The target was a DUF4279 domain-containing protein from Gimesia aquarii.

Target sequence: MNTNYLNTDLDLKSYQEITLLGKHFDKHADLLRCENDDGVWWAVVEDSHSNCNALPTDNINNLLDVIQNLEPDLKAILDTCHVKDFNIGIETGDTHGFNLGIDHATLKRIVDLNFTISFTTYPNCDE

Starting minibinder: NIDLDDFDFNEEERALLEEAKAIMEAKGESAAAREIVAQQLSYYLYGRYGAAREALVKIIKILERQ

This is the structural model for those sequences.
Amino acid sequence: MNTNYLNTDLDLKSYQEITLLGKHFDKHADLLRCENDDGVWWAVVEDSHSNCNALPTDNINNLLDVIQNLEPDLKAILDTCHVKDFNIGIETGDTHGFNLGIDHATLKRIVDLNFTISFTTYPNCDE
Amino acid sequence: NIDLDDFDFNEEERALLEEAKAIMEAKGESAAAREIVAQQLSYYLYGRYGAAREALVKIIKILERQ
Repeated sequence: MNTNYLNTDLDLKSYQEITLLGKHFDKHADLLRCENDDGVWWAVVEDSHSNCNALPTDNINNLLDVIQNLEPDLKAILDTCHVKDFNIGIETGDTHGFNLGIDHATLKRIVDLNFTISFTTYPNCDE
Repeated sequence: NIDLDDFDFNEEERALLEEAKAIMEAKGESAAAREIVAQQLSYYLYGRYGAAREALVKIIKILERQ
């Protein structure tokens, strides 16, 4: 079985309400979750074309374009988030090494906006 | 294809599933739509802890854009 890239989720967490930012992401991307979970607001966002994107950088740059165009009041809400993370999901295989890179320009965009990157690996699931 | 009745969905998830089914019925099921649904369910339901809600929301958004 081959290792495969699955998805990239933008995870946002804040102690303050983020529902207005969530509505903006629902209009310009896919908002998969936005709710208060035990005192922490948590939003999960994917690019709207994520089912067609082959690379994490495609998803990341599309989401960063939305973020770059945020009006000041929404940017201020984003700035309250203590978690701003691009989580890259990978289905692990057992046959070959897997290479997944992020180019320098994309890394610079992530760092300049104070985002993080994380990876979640999942075992293959036999259906 | 994926049998949605094999998953133990809670009340909110069942409501989302019914919404997805209604969209598929209204727009007509295609082989491409079924493949997208199967892929999203496989990635979210088997790959993430209890991520059924996110998978169903994503499915609805994809189906609505067809």

None of these binders was made or assayed; structures and binding effects alike are predictions.

In the first trial, the binder swaps Arg48→Met and Lys61→Ile gave far lower predicted affinity than the parent, meaning the best design so far, which was replaced only when a variant beat it. Loop residue Arg48 had formed a salt bridge with target Asp9, and Lys61, in helix 3, another with target Asp26. Neither hydrophobic replacement could pair with a carboxylate, a plausible cause, although the variant could not be placed reliably on the target.

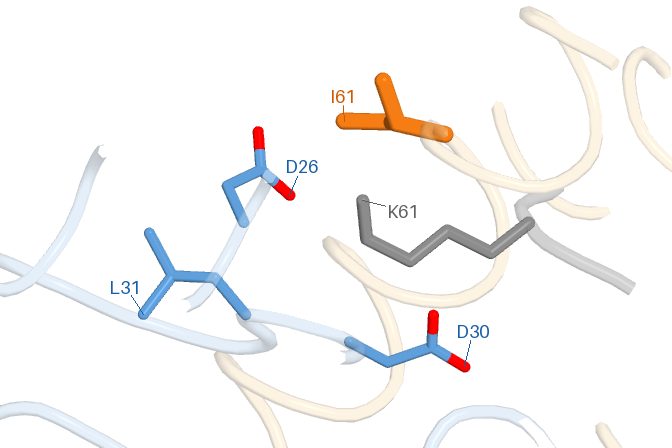
Lys61→Ile overlaid on the parent's pose, with the old side chain gray, the new one orange, and target Asp26, Asp30 and Leu31 blue. These views use one predicted model apiece and draw its polar contacts as dashes; a bond that most other predictions lack is treated as absent in the text.

Trial 2 tried Tyr43→Phe and Tyr44→Asn in helix 2, and modelled binding dropped steeply. Tyr43 had rested against target Leu6, while Tyr44 had hydrogen-bonded to target Asn7 and Glu46. The shorter asparagine may have missed those partners, but the loss of the hydroxyl at position 43 could also have mattered.

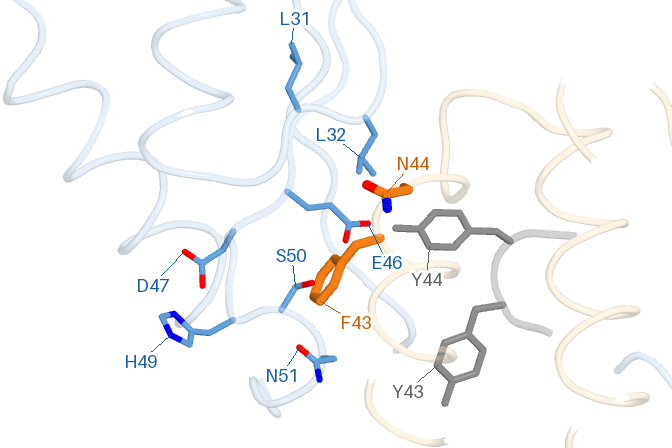
Tyr43→Phe and Tyr44→Asn on the parent's pose, with target Leu32, Glu46 and Asn51.

The binder bearing Tyr46→Arg and Arg53→Met, in trial 3, was predicted to fall far short of the parent. Tyr46, in helix 2, had lain against target Cys125. Arg53, in helix 3, had paired with target Glu35 while sitting near the like-charged target Arg33. Any relief from that repulsion was apparently outweighed.

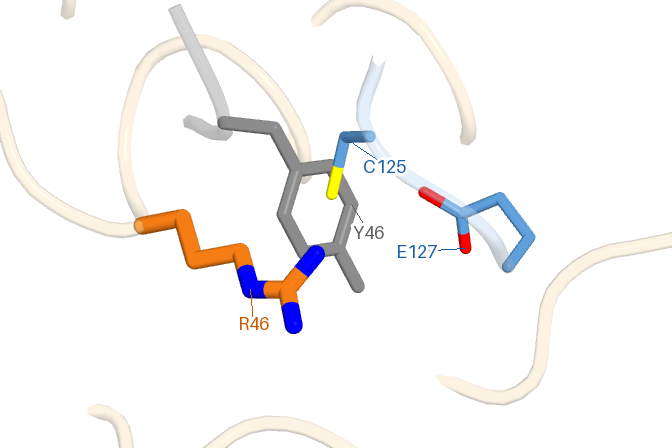
Tyr46→Arg on the parent's pose, with target Cys125 and Glu127.

In trial 4, with Lys58→Arg and Lys61→Gln, the predicted interaction suffered badly. From helix 3, Lys58 had bridged target Asp30 and Glu46 and hydrogen-bonded to target Ser50 and the Asp47 backbone. Arginine kept the charge, but its broad guanidinium may have fitted poorly where a compact ammonium group had sat. Glutamine also removed the charge facing target Asp26.

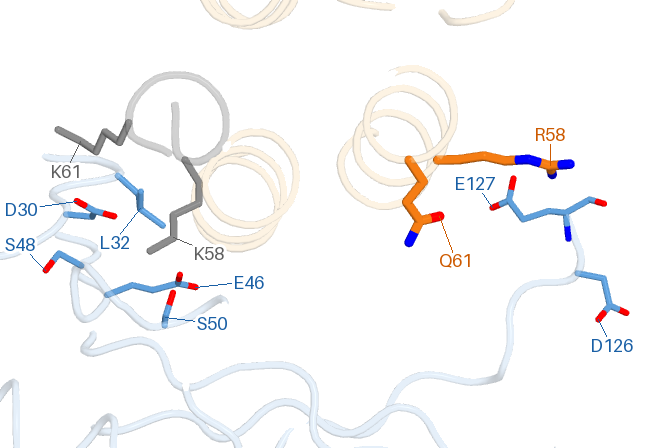
Lys58→Arg and Lys61→Gln on the parent's pose, with target Asp30, Glu46 and Ser50.

When Glu54→Asn and Ile62→Met were introduced in trial 5, the modelled complex was much weaker. Both positions lay in helix 3, where Glu54 had formed a salt bridge with target Arg33 and Ile62 had leaned on target Asn51. Either the lost charge or the exchange of a branched side chain for a flexible one could have been responsible.

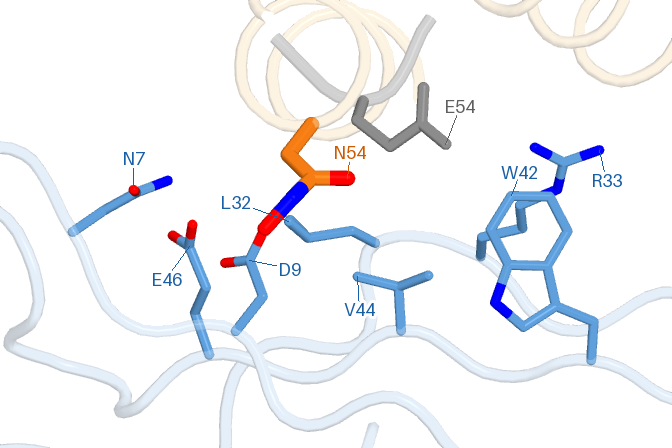
Glu54→Asn, with target Leu32, Arg33 and Val44.

For trial 6, the model suggested that Lys58→Gln with Lys61→Arg greatly hindered recognition. This time position 61 kept its charge, while position 58 lost the means to form salt bridges with target Asp30 and Glu46. Neither arrangement of arginine and glutamine could stand in for the two lysines.

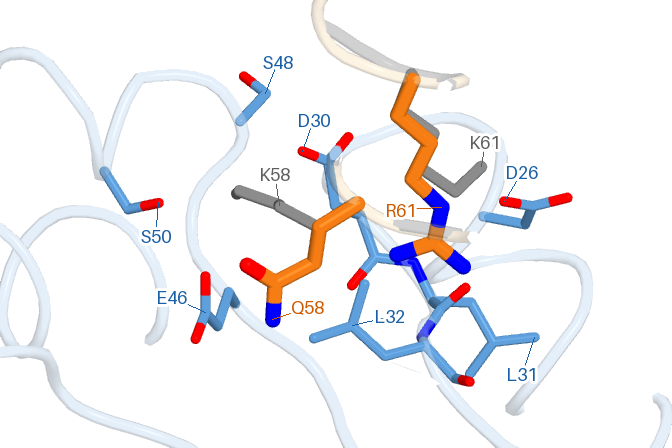
Lys58→Gln and Lys61→Arg on the parent's pose, with target Asp26, Asp30 and Glu46.

The Gln40→Asn and Lys61→Phe variant of trial 7 had much lower computed affinity than the parent. Gln40, in helix 2, had only grazed target Asn51, whereas Lys61 had paired with target Asp26 and lain along Asp30. An aromatic ring among those acids seemed the likelier liability, though it was not tested alone.

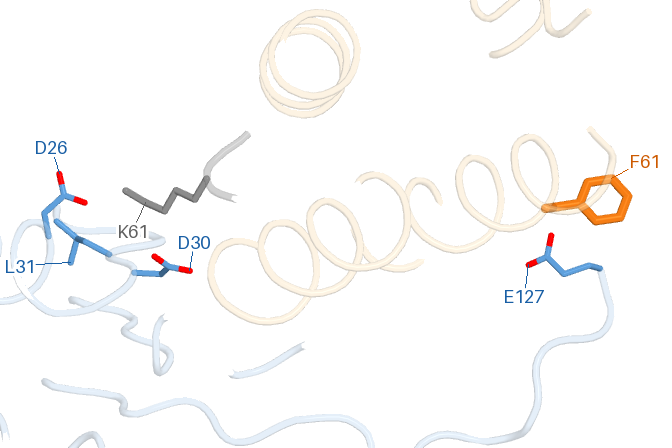
Lys61→Phe on the parent's pose, with target Asp26, Asp30 and Leu31.

Trial 8 tried Lys58→Met by itself, and predicted binding fell sharply. Methionine resembles the lysine stem that had lain against target Leu32, but lacks the charged tip that had engaged target Asp30, Glu46, Asp47 and Ser50. No dependable complex emerged, suggesting that a similar shape could not replace this polar network.

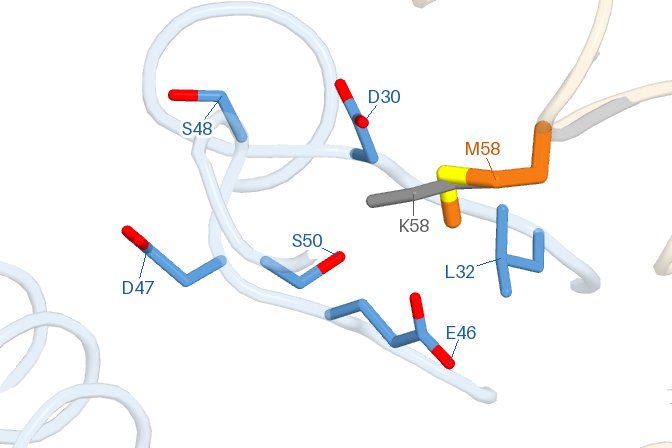
Lys58→Met on the parent's pose, with target Asp30, Glu46, Asp47 and Ser50.

In trial 9, the binder carrying Tyr46→Leu and Arg65→Leu greatly underperformed the parent in the model. Arg65, in helix 3, had made a salt bridge with target Asp30 and a hydrogen bond to the backbone of target Ser48. Leucine could supply neither, and the ring that had met target Cys125 was removed as well.

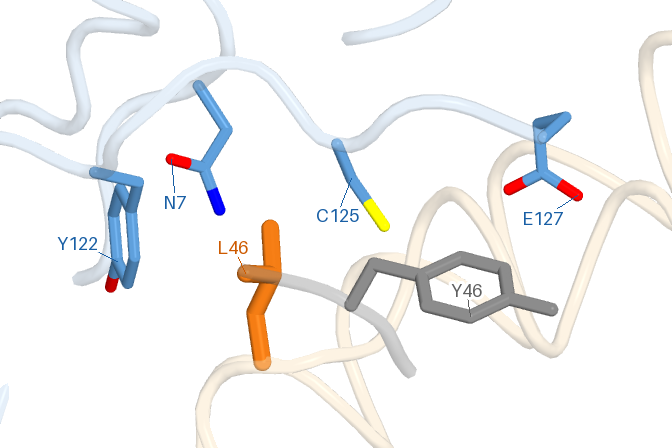
Tyr46→Leu on the parent's pose, with target Tyr122 and Cys125.

The predicted interaction with the Tyr44→Asn and Tyr46→Phe variant, trial 10, suffered heavily. As in trial 2, shortening position 44 may have broken its hydrogen bonds to target Asn7 and Glu46. In both trials, however, a second tyrosine lost its hydroxyl, so the asparagine could not be blamed alone.

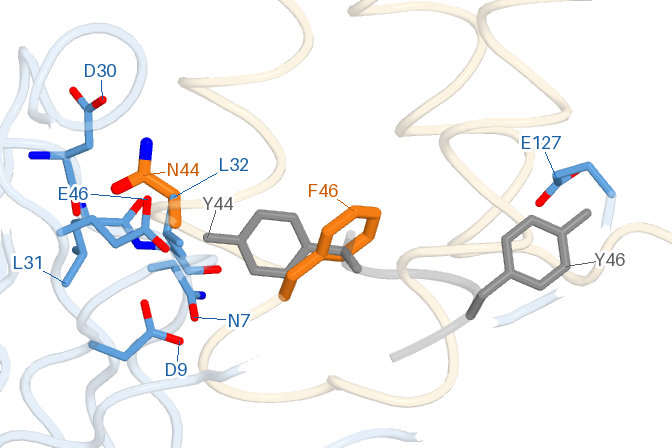
Tyr44→Asn and Tyr46→Phe on the parent's pose, with target Asn7, Asp9 and Glu46.

When trial 11 introduced only Ile62→Gly, the computed complex was far weaker. Glycine removed the side chain that had covered target Asn51, and it also tends to destabilize helices. Lost packing, a looser helix 3 or both could have explained the result.

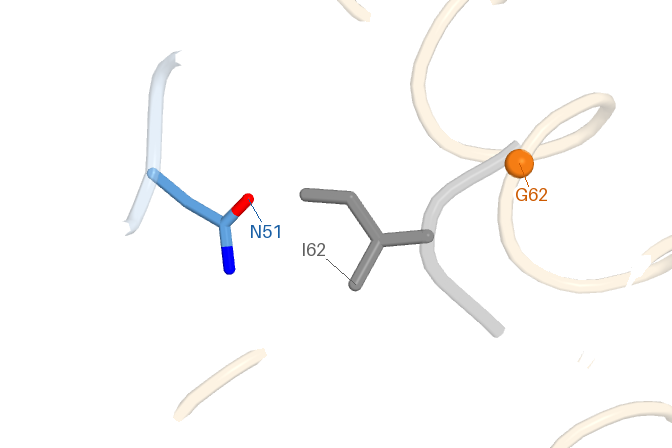
Ile62→Gly on the parent's pose, with target Asn51.

In trial 12, the model indicated that Tyr43→Leu greatly enhanced recognition, and this variant became the parent. Tyrosine had packed against target Leu6, whereas leucine only brushed Leu6 and Asn7, so the local contacts did not explain the gain. Elsewhere, binder Arg48 gained hydrogen bonds to target Asn7 and the Asn87 backbone. Binder Arg53 lost both its close approach to target Arg33 and its salt bridge with Glu35. The smaller side chain may have let the binder settle differently, seating its loop better against the target's strands.

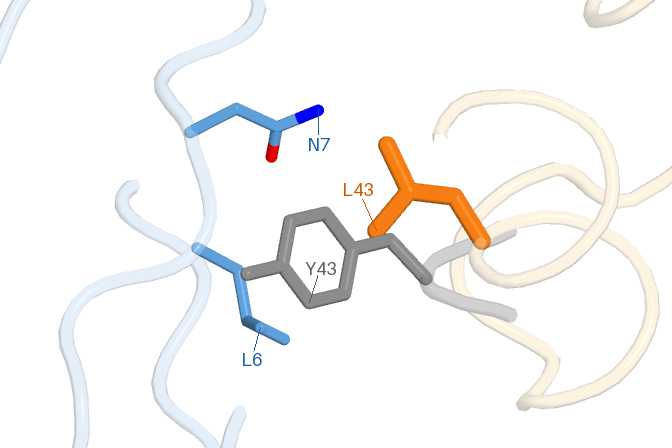
Tyr43→Leu, with target Leu6 and Asn7.

The Ala51→Thr and Val57→Ile variant of trial 13 had higher predicted affinity, and both swaps were kept. In the loop, threonine skimmed target Arg33 just as alanine had. In helix 3, Val57 had packed against target Leu32, while isoleucine made only light contact with Leu31 and Leu32. A larger aliphatic group was chemically reasonable beside two leucines, but the contacts gave no clear reason for the improvement.

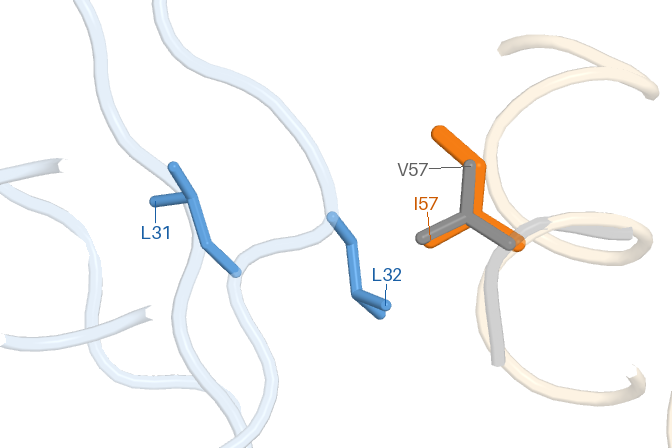
Val57→Ile, with target Leu31 and Leu32.

Trial 14 tried Tyr46→Arg with Lys61→Tyr, and modelled binding plunged. In the current parent, Tyr46 hydrogen-bonded to target Glu91, and Lys61 held target Asp26 by both side chain and backbone. Arginine might have suited the glutamate, but tyrosine at 61 forfeited a salt bridge. The variant's placement was too uncertain to show what either new residue did.

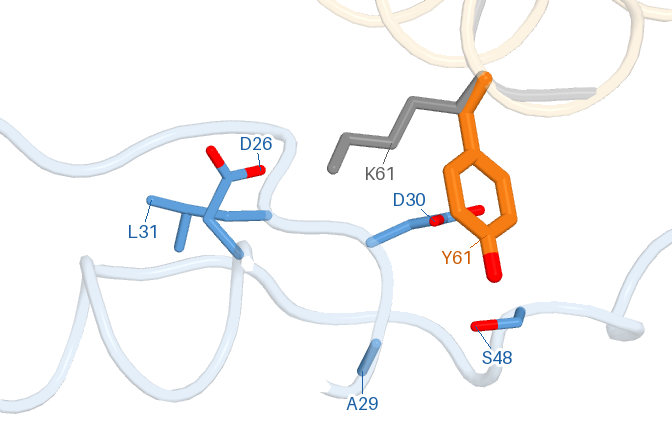
Lys61→Tyr on the parent's pose, with target Asp26, Ala29 and Asp30.

The binder bearing Arg48→Met and Arg53→Gln, in trial 15, was predicted to underperform the parent. Arg48 had paired with target Asp9 and hydrogen-bonded to target Asn7, Asn87 and Tyr122. Methionine nestled against target Gly89, Thr120 and Tyr122 but made none of those polar links, so packing seemed only a partial substitute. Position 53 gave up just a glancing contact with target Leu32. Hydrogen bonds from binder Gln39 and Lys61 to the target backbone also disappeared.

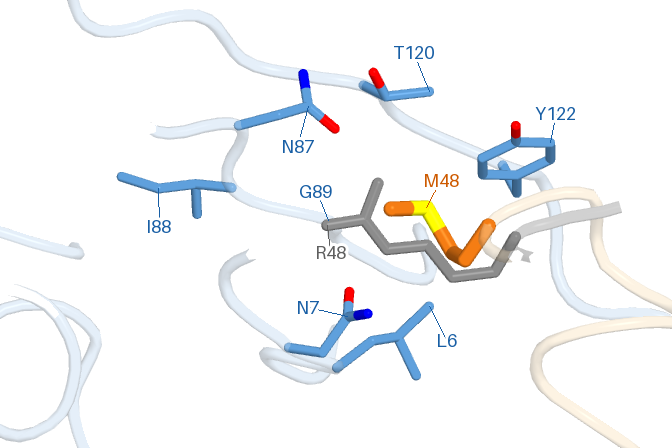
Arg48→Met, with target Asn7, Gly89, Thr120 and Tyr122.

With Arg48→Gly and Lys58→Glu, in trial 16, the computed interaction deteriorated severely. Glycine erased the side chain that had reached target Asp9, while glutamate put a negative charge where lysine had joined target Asp30 and Glu46. Repulsion probably compounded the loss of both polar networks.

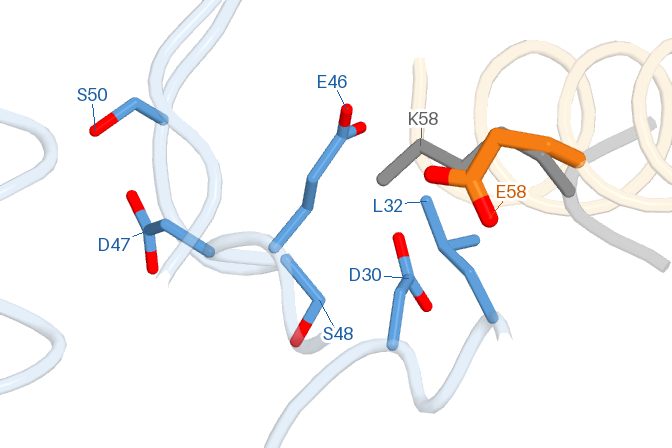
Lys58→Glu, with target Asp30, Glu46 and Asp47.

When Arg48→Ser and Arg65→His were introduced in trial 17, the predicted complex was much weaker. Serine retained a hydrogen bond to target Asn7 and contact with Tyr122, but lost the links to Asp9 and Asn87. Histidine scarcely reached target Asp30 and Ser48, both of which Arg65 had held. The shorter, largely neutral residues appeared to lack the necessary reach and charge, though their separate costs were unknown.

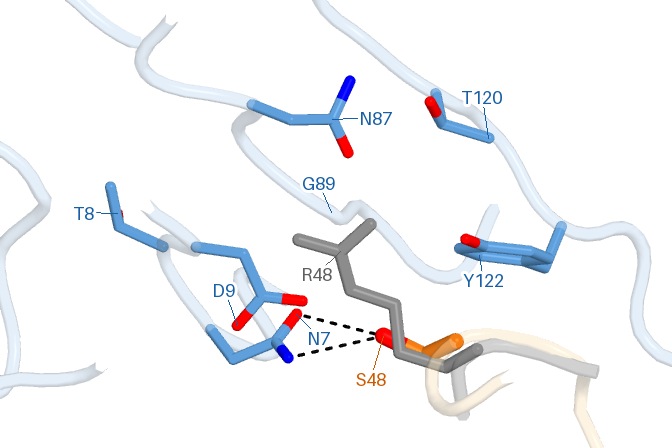
Arg48→Ser, with target Asn7, Asp9, Asn87 and Tyr122.

For trial 18, the model suggested that Lys61→Arg with Arg65→Phe strongly impaired recognition. Phenylalanine could not reproduce the salt bridge to target Asp30 or the hydrogen bond to target Ser48. Arginine preserved the charge facing target Asp26, but as in trial 6, a second swap obscured whether it was tolerated.

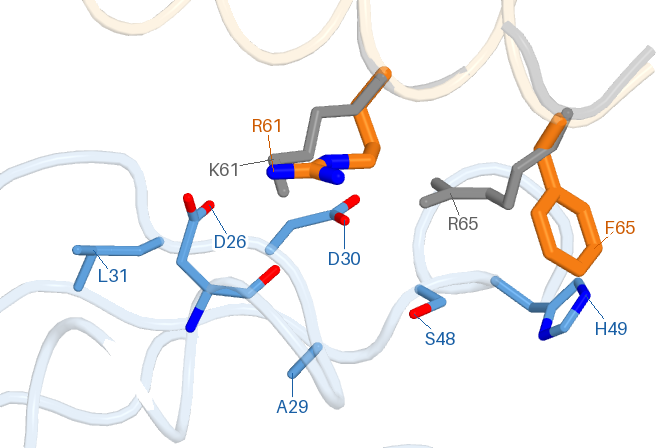
Lys61→Arg and Arg65→Phe on the parent's pose, with target Asp26, Asp30 and Ser48.

In trial 19, the Tyr46→Lys and Ile60→Val variant had higher predicted affinity and replaced the parent. Where tyrosine had hydrogen-bonded to target Glu91, lysine formed a salt bridge and also lay against target Leu6 and Tyr122. A charged tip on a hydrocarbon stem seemed well matched to this mixed patch. Position 60, in helix 3, made no lasting target contact before or after, so lysine was the likelier contributor, although it was not isolated.

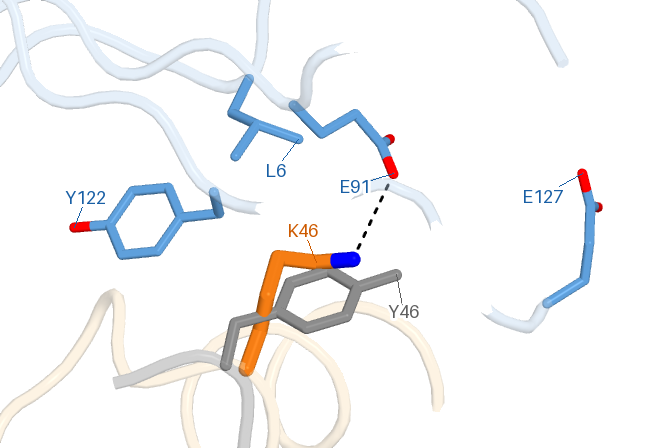
Tyr46→Lys, with target Leu6, Glu91 and Tyr122.

That variant was the best design overall. It carried Tyr43→Leu, Tyr46→Lys, Ala51→Thr, Val57→Ile and Ile60→Val, and was predicted to bind far better than the starting minibinder.

Final sequence: NIDLDDFDFNEEERALLEEAKAIMEAKGESAAAREIVAQQLSLYLKGRYGTAREALIKIVKILERQ

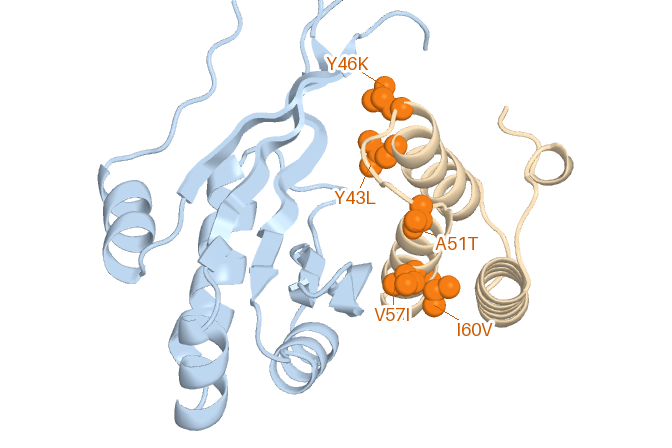
The whole final complex, with the target pale blue, the binder pale orange and the side chains that differ from the start as orange spheres.

The predictions favored a binder that met this target's acidic residues with long, positively charged side chains. Lysine at 58 joined target Asp30 and Glu46, and arginine at 48 paired with target Asp9, each supported by hydrogen bonds. Around them, binder Lys46, Lys61 and Arg65 engaged target Glu91, Asp26 and Asp30, respectively, while binder Glu54 supplied the opposite charge for target Arg33.

Between these charges, the favored design used aliphatic residues: leucine at 43 by target Leu6, and isoleucines at 57 and 62 against target Leu32 and Asn51. Binder Gln39 and Tyr49, never varied, added hydrogen bonds to the target's Asn51 backbone and Glu46. The clearest things to avoid were a neutral replacement for Lys58, glycine at 62 and a return to tyrosine at 43. On the less direct evidence of paired swaps, the predictions also disfavored asparagine at 44 and removing the charge at 48, 54, 61 or 65.